# Shaping a minibinder against Pseudomonas RimI

RimI from Pseudomonas is an enzyme that acetylates ribosomal protein S18. The site considered here spans strand, loop and helix, and combines a hydrophobic patch with several acidic side chains.

The target sequence: MRAPLLRIRPAFVTDLAAICRLAEQLAEQHHRQAPATFAAPSGGWRDQDYWAAQLEPDDGVMFVGEARGELVGFVTARLSDTRSISFLQPLVLCRIGTLVVAANHRRLGVGARLLEAVEAWARDNDVDELRLEVMEFNEDAQAFYARQDFQGQSRILAKALR

The starting binder, 68 residues long: GFRNLSKEEQAEVKQITRDVKRTLRILLKEYLKAAANGGQAELAKRIWALQKSIEQAYLDLLEVVAAA

In silico complex, binder last:
Amino acid sequence: MRAPLLRIRPAFVTDLAAICRLAEQLAEQHHRQAPATFAAPSGGWRDQDYWAAQLEPDDGVMFVGEARGELVGFVTARLSDTRSISFLQPLVLCRIGTLVVAANHRRLGVGARLLEAVEAWARDNDVDELRLEVMEFNEDAQAFYARQDFQGQSRILAKALR
Amino acid sequence: GFRNLSKEEQAEVKQITRDVKRTLRILLKEYLKAAANGGQAELAKRIWALQKSIEQAYLDLLEVVAAA
């Protein structure tokens, strides 16, 4: 078993440069597929303030995947709940924000291991339900999440007025 | 795992987590300051090593928590 070659752990602030590089990979993909929605990436270091804030959530977590000392993926998640909204059932939710796996490490189970860590963390926080959004163009991600037992709950529809 | 800890132990682990993250943020700031100053390369190297030691100690703690 080569499990020690992939380690899932909490992110540390010293991971910021690698996190930004991985995020740029995802941004490039989304820009190519939906340029009206996603801007072209401007540079990894420029986004450090954004990702640094993601490392210090009051109500969330970031995990990284590490193989042979290199970061090969990360996931962010945040808690929220519906208890203050009177027409909704009272639930504690965990919303997955970003899940990135390095292009050269895909299909090696990194994404599933990252989700497993989020799920364990969510259970420790009495979460009732995991939620995420995935773009319609991103068929690979949709298939991945279906294999992880996610099912459609609602749709976000858009109509351009220009 | 974490849920097997007493509520007091759970609170202690959460507090340690916050303290570790705060300390690592402070050390990174000092690292960047030293690294930008060419006369402080050895200080920067030592700060980086300290950051890695703290990270490992924290991961060791989490392993103990997972085994609970």

Two binder helices face the target. The binder's Leu24, Glu55, Tyr58 and Leu59 gather around target Phe12, while its N-terminal loop rests against target Asp124. Every structure and binding change described here is a computed prediction, not a measurement. Each variant mutates the running best binder and is compared with it.

## 1. What does F2R/Y58A do?

F2R/Y58A greatly reduces predicted binding. It replaces the binder's Phe2, which lies against target Asp124, and strips the ring from Tyr58, which meets target Phe12 from the second helix. The variant has no reliable placement, and either mutation could be responsible.

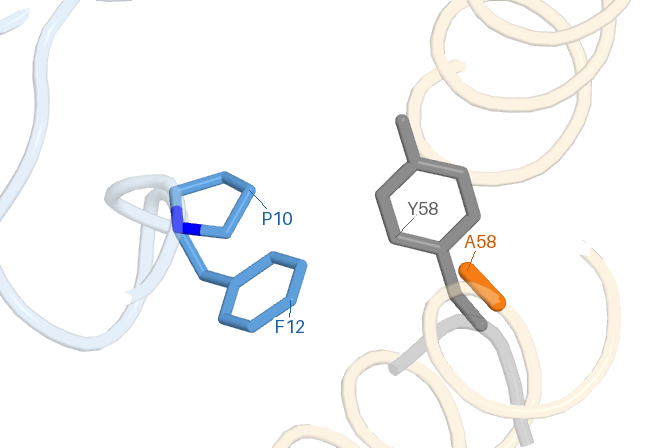
Y58A overlaid on the earlier pose near target Pro10 and Phe12, with the old side chain gray, the new one orange and target residues blue. The close-ups each come from a single predicted structure, whose polar contacts are dashed; the text follows the consensus of the predictions, so the two can differ.

## 2. How does L28W/L61F fare?

L28W/L61F ranks far better and becomes the running best. In the first helix, Leu28 touches only target Val13, whereas the broader tryptophan also reaches Thr14 and Leu16. Binder Arg18, Lys21 and Lys52 gain contacts with target Asp58, Pro57 and Thr14, respectively. Position 61 makes no lasting target contact before or after, so Trp28 is the likelier contributor, though this variant cannot separate them.

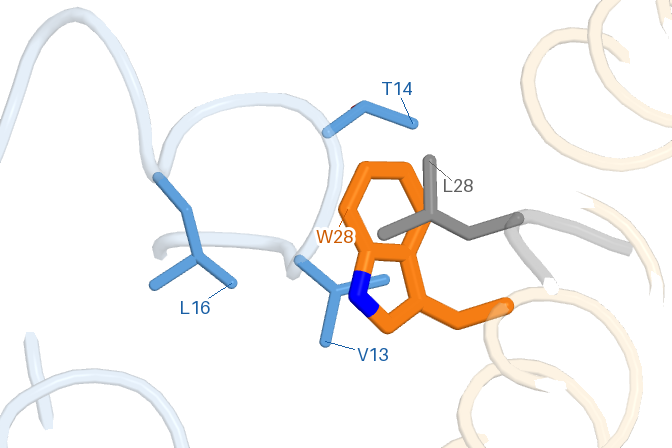
L28W beside target Val13, Thr14 and Leu16.

## 3. What follows from the charge reversal R25E?

With R25E, predicted affinity decreases sharply. Arg25, in the binder's first helix, forms a salt bridge with target Glu56. Glutamate would put two negative charges together, which may explain why no convincing bound arrangement emerges.

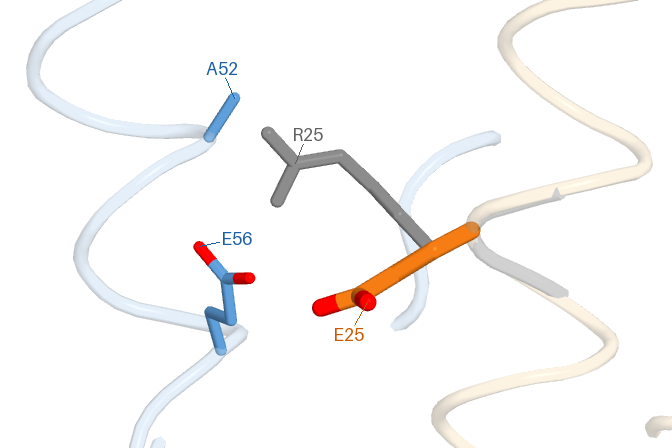
R25E overlaid on the earlier pose near target Ala52 and Glu56.

## 4. What happens with R3S?

R3S leaves predicted binding essentially unchanged and is not kept. In the binder's loop, Arg3 hydrogen-bonds to the backbone of target Arg123, leans on Asp124 and pairs with Asp126. Serine holds none of these contacts, suggesting that they contribute little.

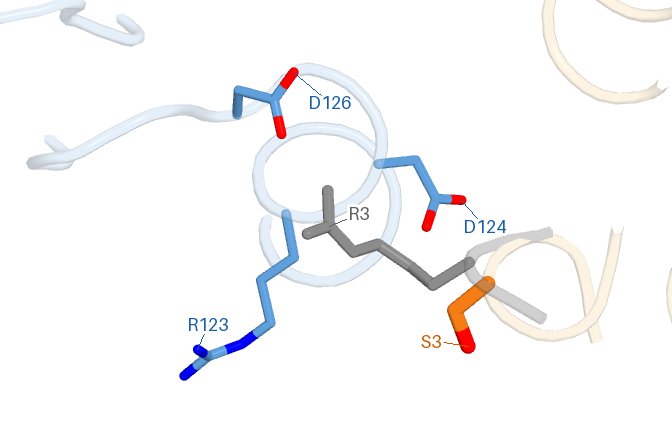
R3S near target Arg123, Asp124 and Asp126.

## 5. And with R3Q?

R3Q ranks about the same as the running best, so Arg3 stays. Glutamine keeps the hydrogen bond to target Arg123 and adds one to Asp124, but gives up the salt bridge. Positive charge appears dispensable here.

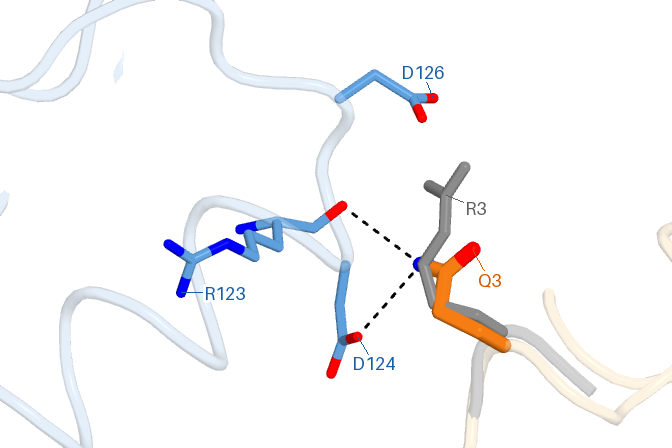
R3Q near target Arg123, Asp124 and Asp126.

## 6. What is the effect of E55M?

E55M comes out far behind in the prediction. Glu55, in the binder's second helix, touches target Phe12 and Thr14 and hydrogen-bonds to the latter. Methionine retains only the Phe12 contact, and binder Lys52 also stops packing against Thr14. A greasy side chain apparently cannot replace the polar pairing.

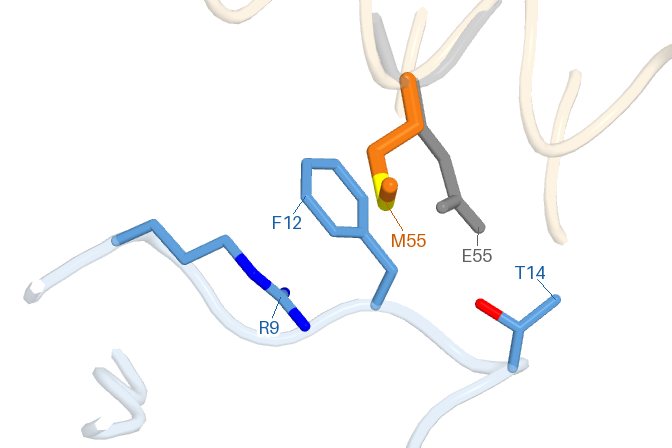
E55M among target Arg9, Phe12 and Thr14.

## 7. Where does W28V land?

W28V ranks far worse. Valine reaches target Val13 but not Thr14 or Leu16, and binder Arg18, Lys21 and Gln51 lose contacts too. Because the binder still carries Phe61, this supports a role for the large ring at position 28 itself.

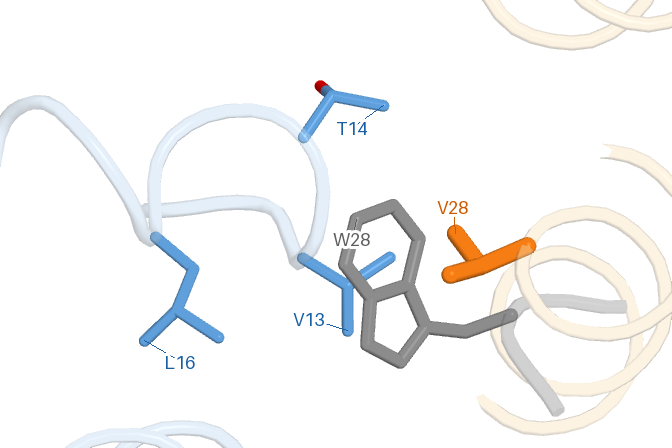
W28V beside target Val13, Thr14 and Leu16.

## 8. How does E55H compare?

Predicted binding is much reduced by E55H, and the binder's position becomes uncertain. Histidine can form hydrogen bonds, but its ring may not reproduce the way glutamate meets target Thr14.

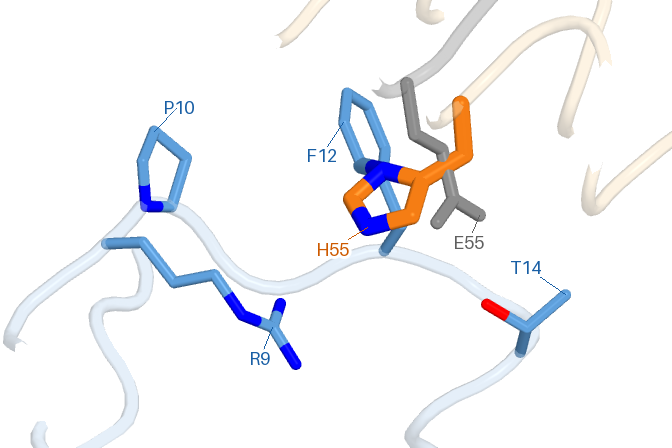
E55H with target Arg9, Pro10, Phe12 and Thr14.

## 9. What does L24Q change?

L24Q improves predicted binding and is carried forward. In the first helix, Leu24 sits against target Phe12, while the polar glutamine only grazes target Val13. These contacts do not explain the gain.

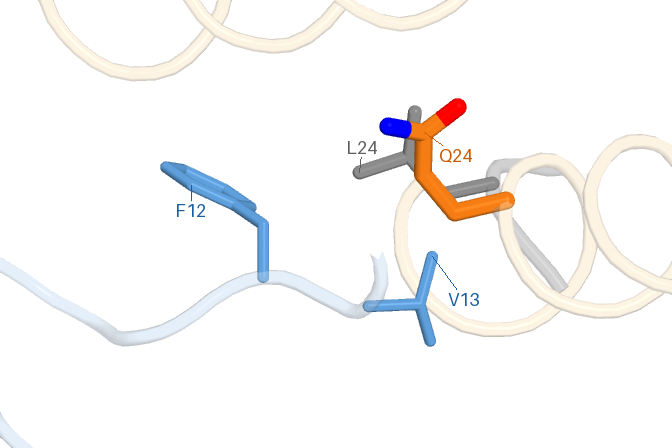
L24Q near target Phe12 and Val13.

## 10. How does E55N rank?

E55N ranks worse. Asparagine still touches target Phe12 and hydrogen-bonds to Thr14, but no longer nestles against that threonine. The hydrogen bond alone seems insufficient, so glutamate's length or charge probably matters too.

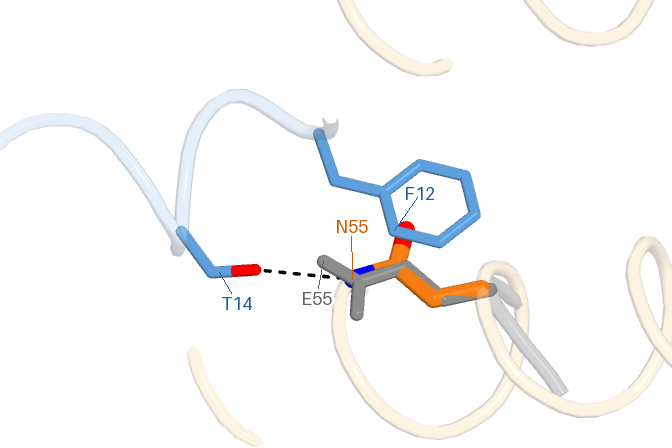
E55N beside target Phe12 and Thr14.

## 11. What comes of W28S?

Predicted affinity decreases with W28S. In the running best, Trp28 spans target Val13 and Leu16, while serine meets only Val13. As with valine, a small side chain seems to cover too little of the hydrophobic patch.

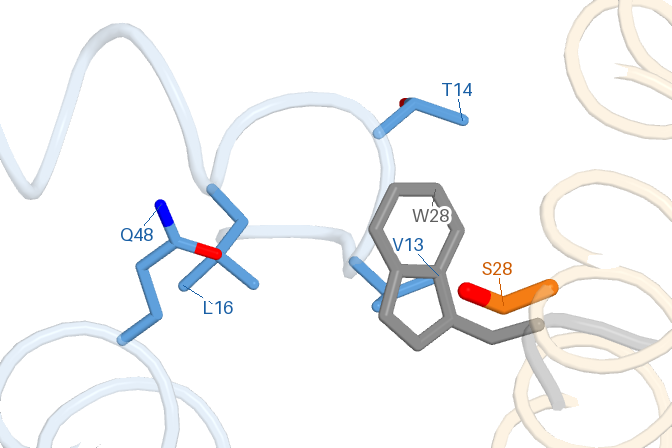
W28S with target Val13, Thr14, Leu16 and Gln48.

## 12. What does the pair R18N/E55W do?

R18N/E55W falls far behind in the prediction, with no dependable docking arrangement. It replaces both the binder's Arg18, a first-helix neighbor of target Asp58, and the glutamate bonded to target Thr14. Earlier results at position 55 make the tryptophan a suspect, but it is not tested alone.

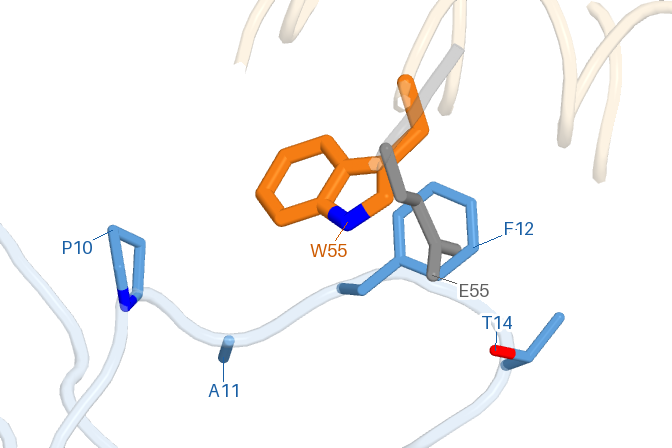
E55W with target Pro10, Ala11, Phe12 and Thr14.

## 13. How about R18T/K52G?

R18T/K52G reduces predicted binding. Binder Thr18 keeps the contact with target Asp58 and adds a hydrogen bond, while Gly52 loses lysine's contact with target Thr14. Glycine may also loosen the second helix, although the two mutations' effects cannot be separated.

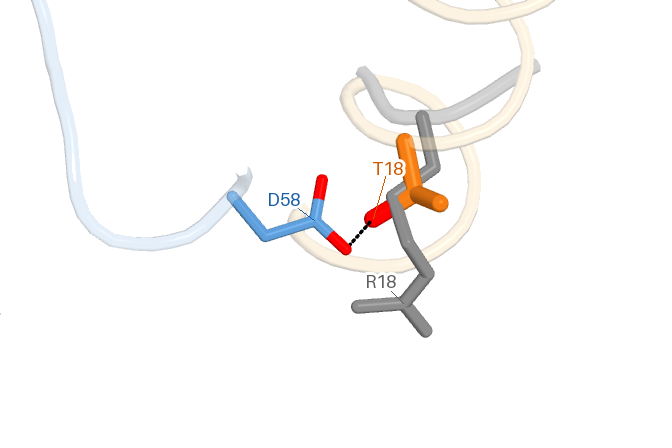
R18T beside target Asp58.

## 14. What does F2H do in the loop?

F2H ranks worse. The binder's Phe2 rests on target Asp124, whereas histidine finds no stable partner on the target. The larger, more hydrophobic ring may hold this end of the binder in place.

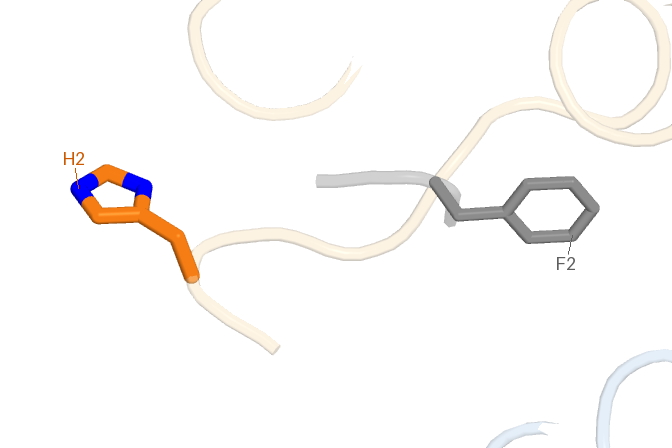
F2H with the old binder overlaid on the new pose and no target residue close enough to draw.

## 15. What is the result of V20F?

Predicted affinity increases with V20F, making it the running best. Val20, in the first helix, has no consistent target contact, but phenylalanine reaches target Phe12, plausibly adding favorable packing between rings. Meanwhile, binder Gln51 shifts from target Thr14 to Val13, and binder Leu59 loses touch with target Pro10.

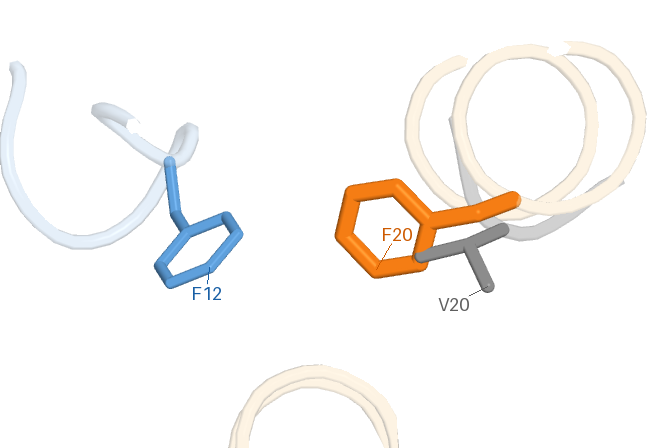
V20F beside target Phe12.

## 16. Where does R18Y rank?

R18Y comes out roughly level in the prediction and is not adopted. Tyrosine lies against target Asp58 as arginine does, suggesting that this contact does not depend on a positive charge.

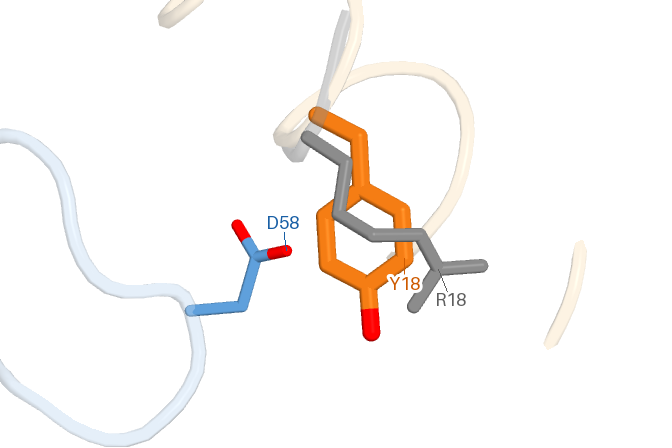
R18Y beside target Asp58.

## 17. What happens with F20E?

Predicted binding is reduced by F20E. Glutamate still touches target Phe12, and binder Arg3 and Gln51 pick up contacts with target Asp124 and Thr14. A carboxylate is probably a poorer neighbor for that nonpolar ring, so the kind of contact matters as well as its presence.

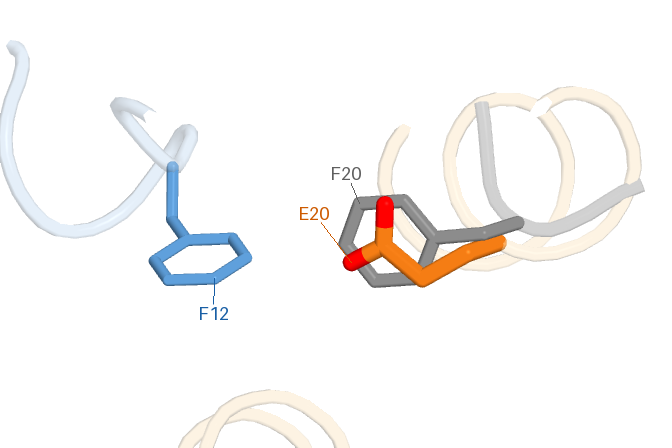
F20E beside target Phe12.

## What this target wants from a binder

The best design carries V20F/L24Q/L28W/L61F. It ranks far better than the start, and its interface is predicted with confidence.

Its sequence: GFRNLSKEEQAEVKQITRDFKRTQRILWKEYLKAAANGGQAELAKRIWALQKSIEQAYLDFLEVVAAA

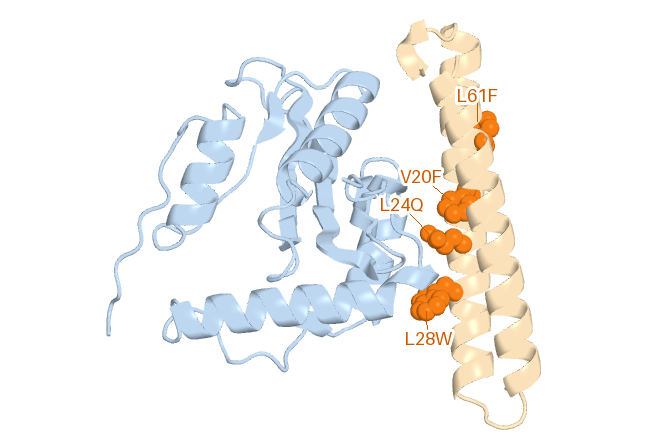
The final complex, with the target pale blue, the binder pale orange and side chains that differ from the start as orange spheres.

The predictions favor a binder centered on the target's stretch from Phe12 to Leu16. They prefer large aromatic side chains at two binder positions: Trp28 across target Val13 and Leu16, and Phe20 against target Phe12, which binder Tyr58 and Leu59 also flank. Glutamine is preferred to leucine at position 24, and in the final model it hydrogen-bonds to the backbone of target Val13.

Among the binder's charged residues, Glu55, paired with target Thr14, outranks every replacement tried, and arginine is strongly favored over glutamate at position 25, opposite target Glu56. In the binder's loop, Phe2 is preferred to histidine. Positions 3 and 18 appear more forgiving, and the contribution of Phe61 remains unresolved.

The predictions argue against shrinking Trp28, replacing Glu55, or placing an acidic side chain at binder position 20 or 25.